Editing a minibinder against an OmpA-like domain-containing protein

The target is an OmpA-like domain-containing protein from an Acidobacteriota bacterium.

Target sequence: MENIKLTIATLCIILIWAGHSFAQNPPKFDEFGDVNCEDEMARLDNLAVQLQTDPGTVGHIIVYGGRFGRRGEARARASRIKTYLVKTRGVDASRILTIDGGYRENLAVEIWMWPRSVGVPKASPTVELKDVRFKKGKIKKRDYYHCGEMY

Starting minibinder: SRRERRRAKRELERQQRRYSREFRRQFERILRRGSSAQAQQNLRQLAQQYGQAQRAFNAAIAALD

The two are predicted to dock like this:
């Protein structure tokens, strides 16, 4: 049965390649800029559903400040996101971890949904602090900490 | 041209915002019906469809940058 030898070799090659696929970390769940509240809440509602579907996972929220943004804008956005998920959607607070991402050209949010065993995703800033030009004035609580009230 | 790409990108972003509004409308409708097993299944299906659409929007927008 000469065809049996060829079939066995093909199966071995497939198994070798399949094994390499198991080493990958889960891909980024979502990424967005300074979108409006309705769009942000839609993305967070999706995350809340997926966290319930996969109970061993953690939602990591990396927030980047903009090069020309206000000082503290990333921290305020991270707080708003976590508050929405925990208070409005009932996600366990221990399953939402925020990460200071540093800076990019524009304010940005990355969401990673990883099993607890995988660890913590790494931030990828693209702008150094020395190149940031902060706008004058403090962030406003109404504009930065409240999404649903402006609805 | 750059002008055409920017116009296309703005149109995609507008469509993405409309899609998010519709998703939230459906999401809230299901939540108002309660927290039954059927409601949870409906939310999972809706969220899966949303996730697929958002990946497509994000990819198309990134291609125009």

Every structure and outcome here is a prediction, and none rests on a binding measurement.

Round 1. What does Leu31Phe, in the binder's first helix, do to the starting design?

Result: It is predicted to diminish binding and is dropped. Leucine only grazes target Arg89, whereas phenylalanine rests against it, but binder Phe23 loses contact with target Asn46. The larger ring may disturb the fit nearby.

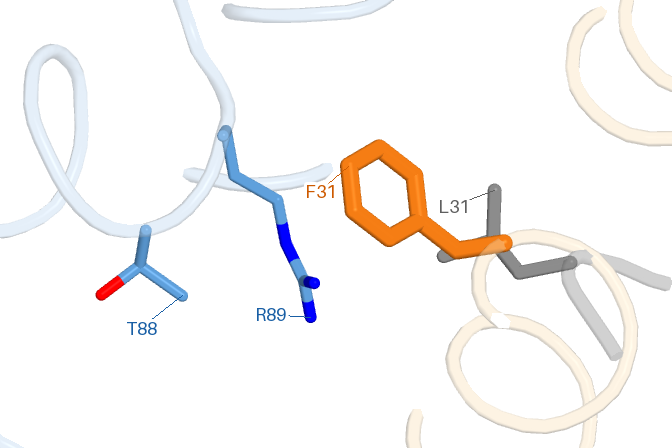
Leu31Phe near target Thr88 and Arg89, with the old side chain gray, the new one orange and target residues blue. These views use one predicted model apiece and draw its polar contacts as dashes; the description keeps to bonds found in a majority of the models.

Round 2. How does Ala47Lys, in the second helix, compare with the parent sequence, the best design so far?

Result: Predicted affinity decreases sharply, so alanine stays. Its methyl group sits against target Val49, and with lysine no reliable complex emerges. A long, charged side chain probably cannot fit this close, nonpolar contact.

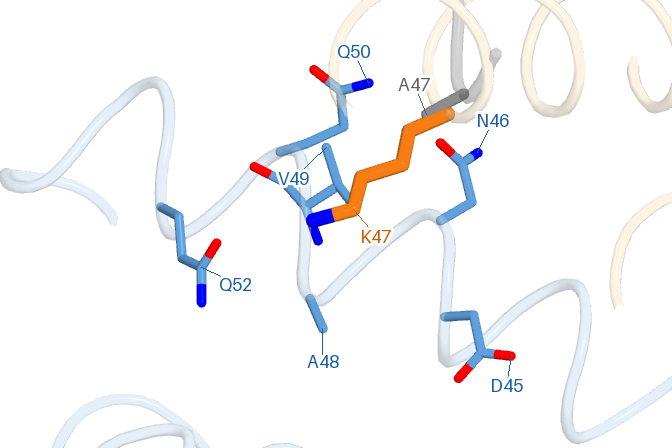
Ala47Lys overlaid on the parent's pose, near target Asn46, Val49 and Gln50.

Round 3. What follows from Tyr50Glu in the second helix?

Result: The variant comes out behind in the prediction and is set aside. Tyrosine lies across target Ala42, Arg43 and Asn46. Glutamate keeps only Ala42 and brings negative charge near target Asp45. The binder shifts, gaining some contacts while Ser20 and Arg21 lose theirs. The ring's broad surface seems hard to replace.

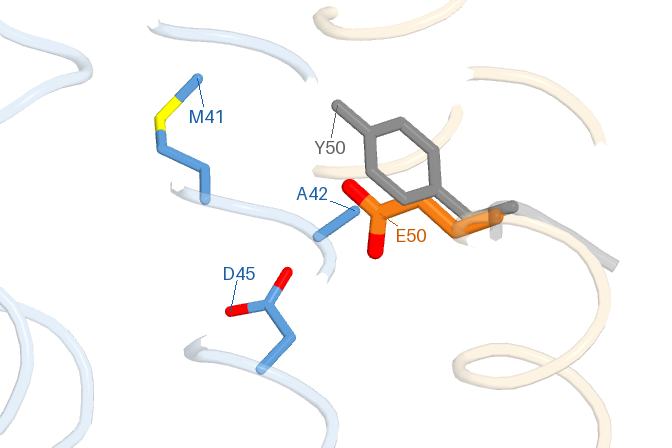
Tyr50Glu near target Met41, Ala42 and Asp45, with the parent overlaid on the new pose.

Round 4. What happens when Phe23Leu and Phe27Arg are combined in the first helix?

Result: The pair is predicted to diminish binding greatly, gives no dependable pose and is discarded. Binder Phe23 covers target Ala42, Asp45 and Asn46, while Phe27 covers target Asp45, Val49 and Arg89. Lost ring surface or a new positive charge near Arg89 could be responsible.

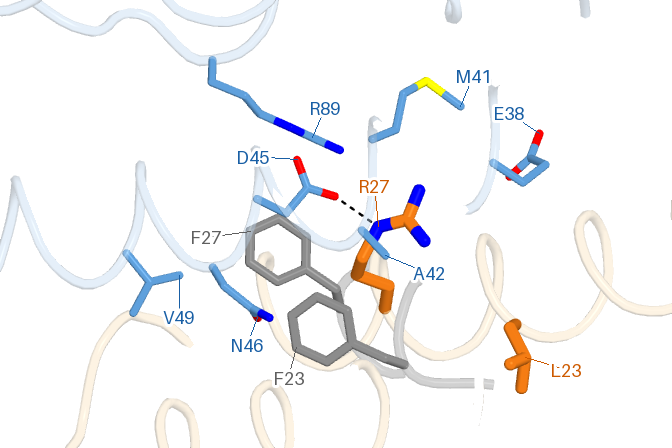
Phe23Leu and Phe27Arg near target Ala42, Asp45, Val49 and Arg89.

Round 5. How do Arg24Ile and Glu28Arg fare together in the first helix?

Result: They come out far behind in the prediction, with no credible pose, and neither is kept. Binder Arg24 lies against target Met41 and Ala42, forms a salt bridge with Asp45 and hydrogen-bonds to Tyr84. Binder Glu28 pairs with target Arg89. Removing both charge pairings plausibly explains the loss, though the edits cannot be judged separately.

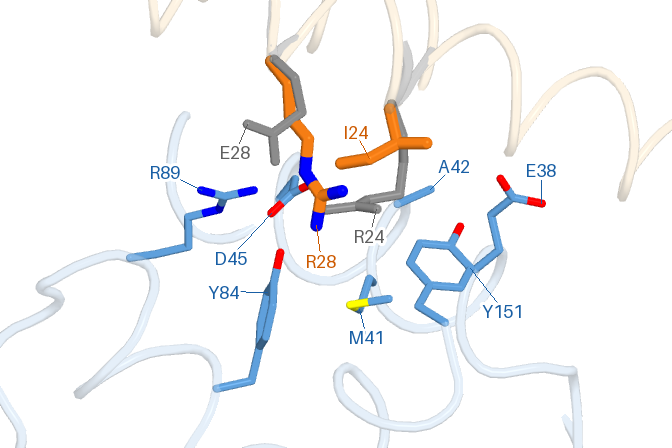
Arg24Ile and Glu28Arg overlaid on the parent's pose, near target Asp45, Tyr84 and Arg89.

Round 6. What does Arg17Glu do in the first helix?

Result: It is predicted to boost binding and joins the parent sequence. Both side chains merely brush target Asn36 and Asp39, so the position's own contacts do not explain the gain. The effect may be indirect, since neighbouring binder Gln16 now hydrogen-bonds to target Arg43.

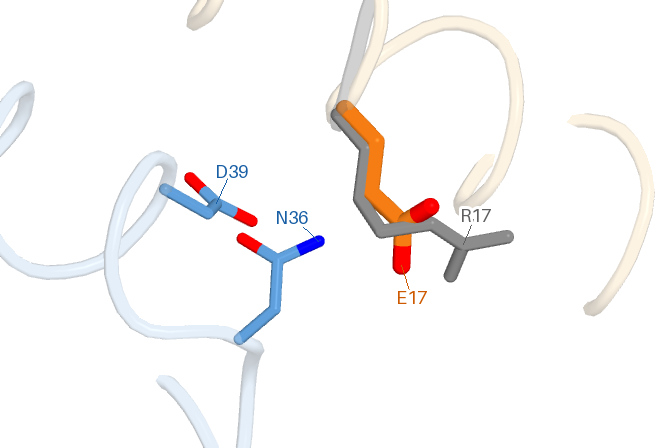
Arg17Glu near target Asn36 and Asp39, with the parent overlaid on the new pose.

Round 7. How does Leu31Phe behave with binder Glu17 in place?

Result: Predicted affinity decreases, and leucine stays. The ring again settles against target Arg89, and some packing appears elsewhere. However, hydrogen bonds from binder Gln16 to target Arg43 and from binder Asn58 to target Asp30 disappear. In both backgrounds, added bulk here seems to cost contacts elsewhere.

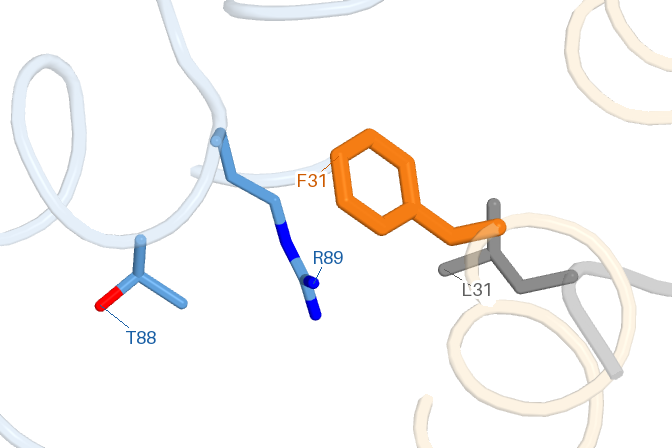
Leu31Phe near target Thr88 and Arg89.

Round 8. What comes of Glu17His in the first helix with Ala56Tyr in the second?

Result: The pair comes out behind in the prediction and is dropped. Histidine reaches further into the interface than glutamate, hydrogen-bonding to target Asn36 and Asp39 and touching Glu38. Binder position 56 has no lasting target contact either way. Binder Gln16 and Asn58 lose their hydrogen bonds, which may offset the new ones, but either edit could be the cause.

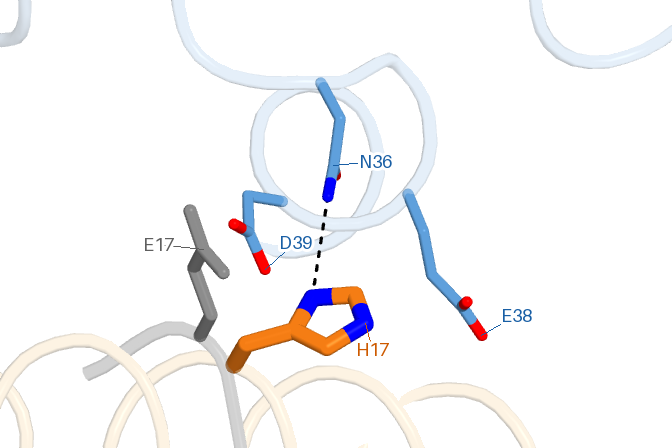
Glu17His near target Asn36, Glu38 and Asp39.

Round 9. What is the effect of Arg24Tyr together with Tyr50Glu?

Result: Predicted affinity decreases steeply, no trustworthy pose remains, and both are rejected. Tyrosine cannot reproduce binder Arg24's salt bridge to target Asp45, and glutamate removes the ring covering target Ala42 and Asn46. Tyr50Glu alone cost less in an earlier parent, suggesting that losing Arg24 adds to the damage.

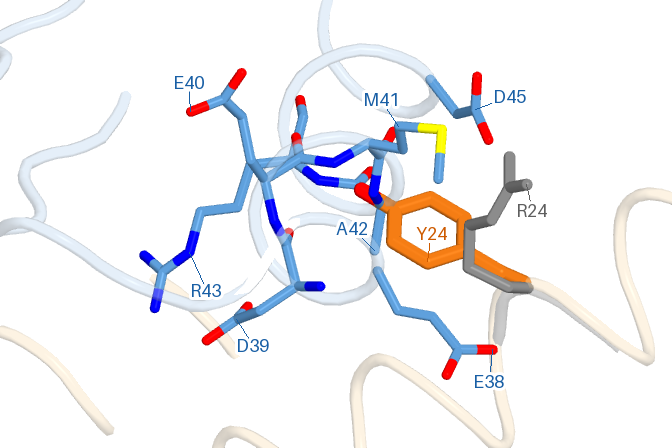
Arg24Tyr overlaid on the parent's pose, near target Met41, Ala42 and Asp45.

Round 10. How does Arg55Gln, in the second helix, affect the design?

Result: It is predicted to diminish binding, so arginine remains. Neither residue touches the target consistently, and binder Tyr50 even gains contact with target Arg43. The contacts leave this loss unexplained.

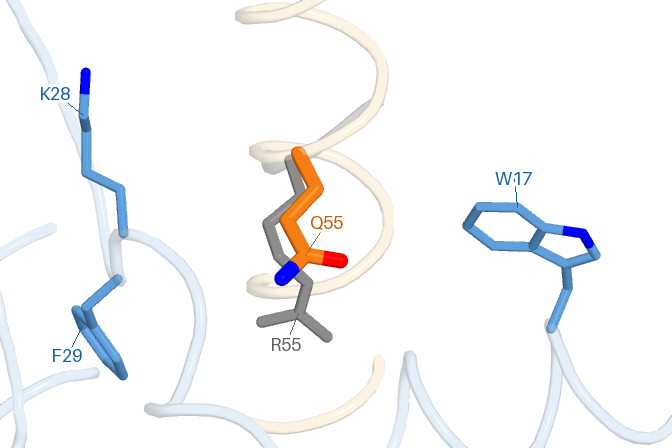
Arg55Gln with target Trp17, Lys28 and Phe29.

Round 11. What do Gln16Trp in the first helix and Ala53Ile in the second do together?

Result: Predicted affinity increases, and both enter the parent sequence. Position 16 trades a hydrogen bond to target Arg43 for one to Asp39, whose carboxylate suits tryptophan's ring NH. Position 53 makes no persistent target contact before or after. Binder Tyr50 gains packing against target Arg43, and binder Gln54 replaces Asn58 in bonding to target Asp30, while binder Ser20 loses its bond to Asp39. Neither edit can take the credit alone.

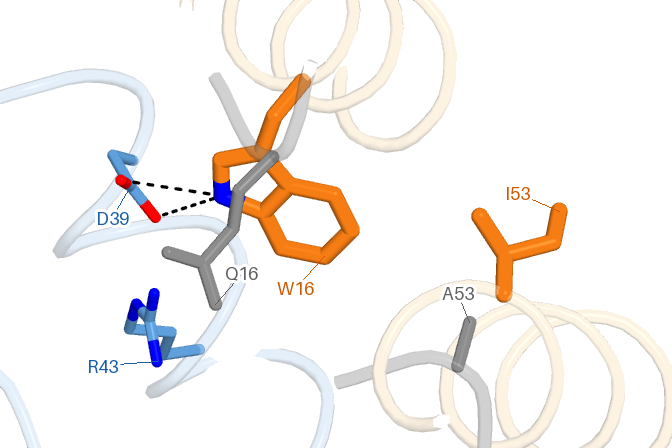
Gln16Trp and Ala53Ile, with target Asp39 and Arg43.

Round 12. What does Glu28Gln do in the first helix?

Result: It comes out behind in the prediction and is not kept. Glutamine is about glutamate's size but neutral, and the salt bridge with target Arg89 fades to a faint contact. With no other contact changing, the negative charge appears to be what matters.

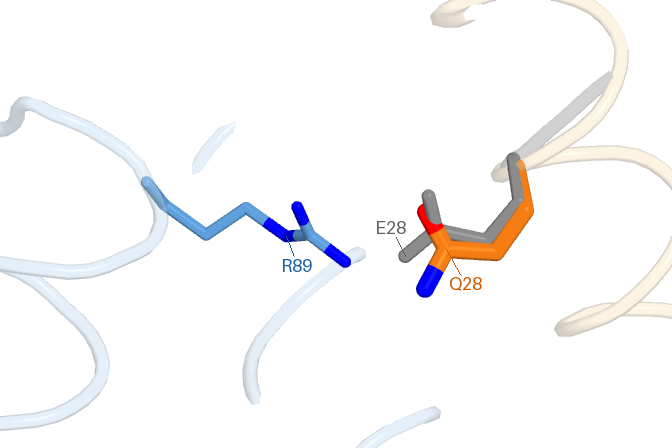
Glu28Gln beside target Arg89.

Round 13. How does Tyr50Arg compare with the parent sequence?

Result: A large decrease in predicted affinity leaves tyrosine in place. Arginine still touches target Ala42 and Asn46 and adds a salt bridge to Asp39, but it brings positive charge close to target Arg43, where tyrosine packed. Binder Phe23 also loses target Asp45. Together with Tyr50Glu, this suggests that a neutral ring suits this patch of mixed charges better than either charge does.

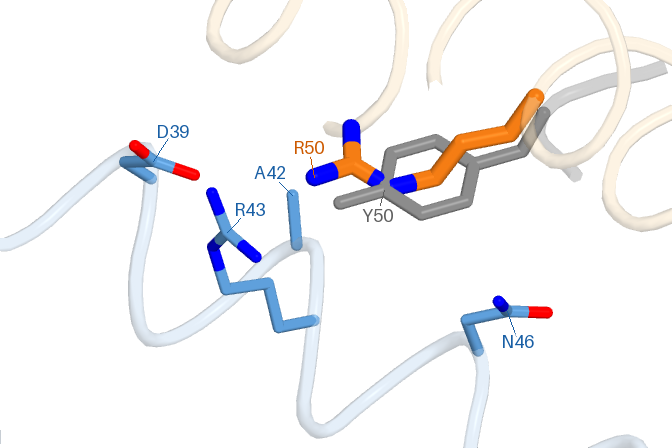
Tyr50Arg among target Asp39, Ala42, Arg43 and Asn46.

Round 14. What happens with Glu28Lys?

Result: It is predicted to diminish binding severely and is discarded. The salt bridge to target Arg89 vanishes, the binder shifts, and lysine lies against target Tyr151. Reversing the charge costs more than neutralizing it, as expected if this position needs to complement Arg89.

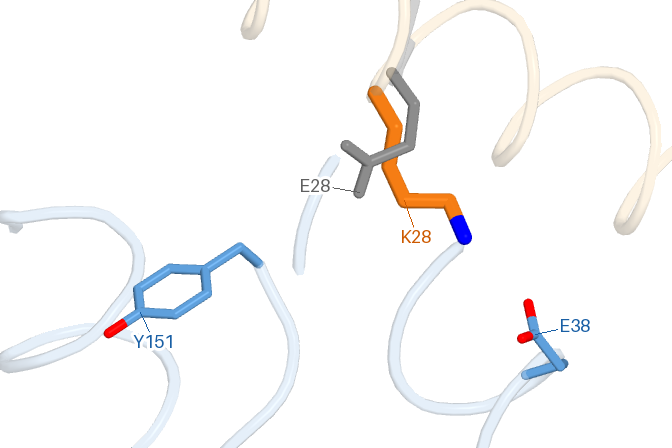
Glu28Lys with target Glu38 and Tyr151, the parent overlaid on the new pose.

Round 15. How do Arg44Ser and Gln54Tyr fare in the second helix?

Result: They come out far behind in the prediction and are dropped. Serine, like arginine, only skims target Val49 and Thr53. Tyrosine keeps glutamine's hydrogen bond to target Asp30 and adds packing there. Yet the pose moves, and binder Arg24 no longer rests against target Glu38. These contacts do not reveal which edit is costly.

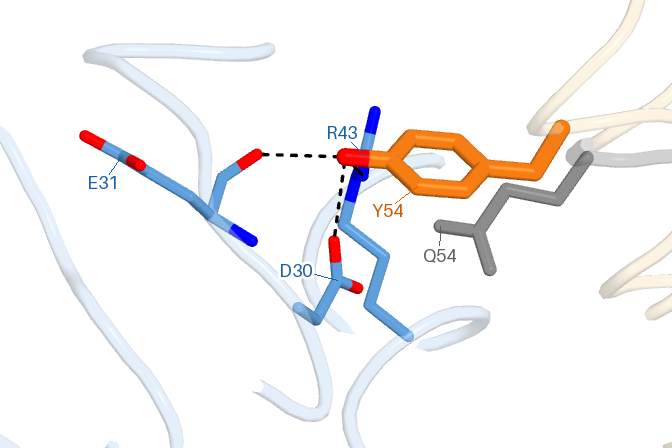
Gln54Tyr near target Asp30, Glu31 and Arg43.

Round 16. What does Ser20Tyr do in the first helix?

Result: Predicted affinity decreases sharply, so serine stays. Serine lightly touches target Glu38, Asp39 and Ala42; tyrosine presses against them and hydrogen-bonds to Asn36. Despite further new packing, binder Arg24 loses its bond to target Tyr84 and binder Tyr50 leaves target Arg43. The bulky ring may push more valuable contacts out of place.

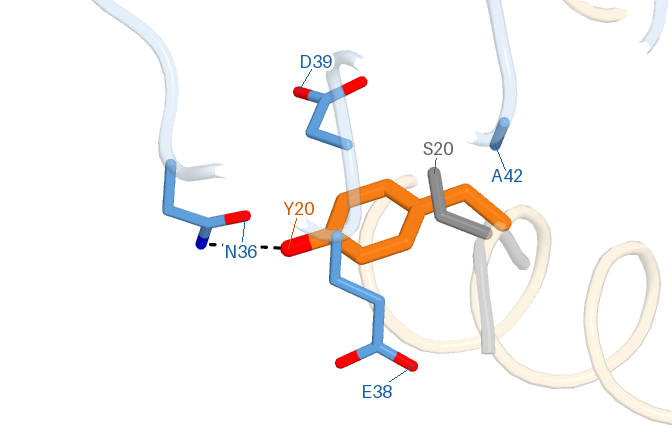
Ser20Tyr near target Asn36, Glu38, Asp39 and Ala42, with the parent overlaid on the new pose.

Round 17. What follows from Leu31Ile with Ala47Ile?

Result: The pair is predicted to diminish binding greatly, yields no convincing pose and is rejected. Binder Leu31 hardly reaches target Arg89, whereas binder Ala47 sits directly against target Val49. Since lysine at 47 also left no reliable pose, crowding there is a reasonable guess, though Leu31Ile may contribute.

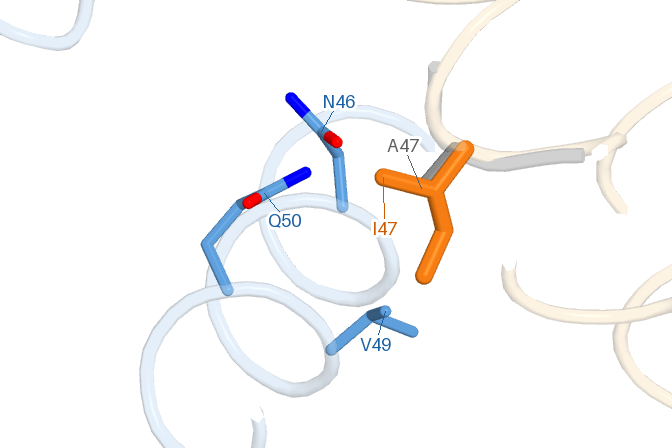
Ala47Ile overlaid on the parent's pose, near target Asn46, Val49 and Gln50.

Round 18. How does Trp16Tyr affect the design?

Result: It comes out far behind in the prediction, and tryptophan is retained. Tyrosine lies against target Asp39 and Arg43 but lacks tryptophan's hydrogen bond to Asp39. Binder Gln54 gains contacts, yet binder Arg24 and Tyr50 let go of target Tyr84 and Arg43, as in round 16. Tryptophan's shape and hydrogen bond may help keep the binder seated.

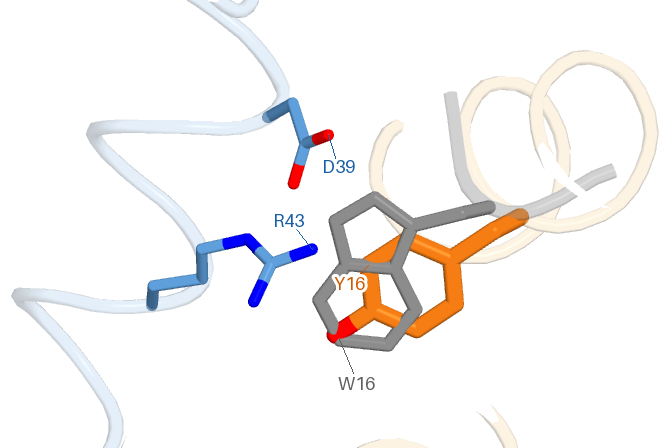
Trp16Tyr near target Asp39 and Arg43, with the parent overlaid on the new pose.

Round 19. What does Phe27Ile do in the first helix?

Result: Predicted affinity is essentially unchanged, and the parent sequence stands. Isoleucine keeps contact with target Asp45 but gives up Val49 and Arg89, which binder Leu43 and Leu31 respectively take over. Neighbouring nonpolar residues apparently compensate for the missing ring.

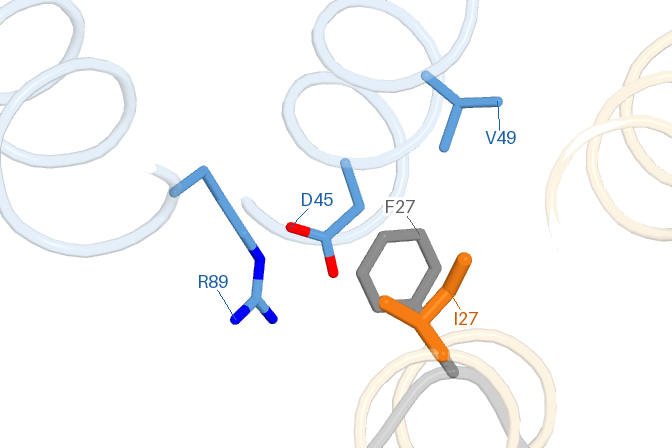
Phe27Ile near target Asp45, Val49 and Arg89.

The best design overall comes from round 11 and carries Gln16Trp, Arg17Glu and Ala53Ile. It comes out far ahead of the starting design in the prediction, with a confidently modelled interface.

Final sequence: SRRERRRAKRELERQWERYSREFRRQFERILRRGSSAQAQQNLRQLAQQYGQIQRAFNAAIAALD

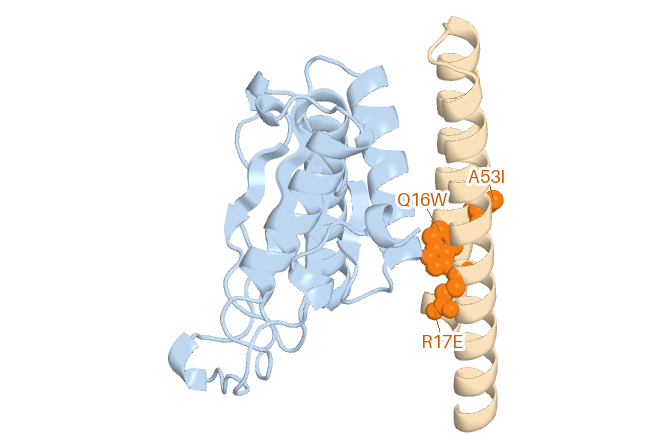
The final complex, with the target pale blue, the binder pale orange and side chains that differ from the start as orange spheres.

Against this target, the predictions favor nonpolar packing flanked by matched charges. Binder Phe23 and Tyr50 cover the helical surface around target Ala42, with a neutral ring preferred to either charge at 50. Position 27 accepts phenylalanine or isoleucine, while position 47 appears to need a small residue against target Val49. Binder Glu28 supplies the negative partner for target Arg89. Binder Arg24 pairs with target Glu38 and Asp45 and bonds to Tyr84, although it, like Phe23, was never edited alone. Further along, the predictions favor binder Trp16 bonding to target Asp39, a small serine at 20 and glutamate over arginine at 17, with binder Gln54 reaching target Asp30.

The predictions disfavor removing or reversing the charge at binder position 28, putting a charge at 50, and adding bulk at 20, 31 or 47. Extra contacts at an edited position often accompany lower predicted affinity when established contacts elsewhere are lost.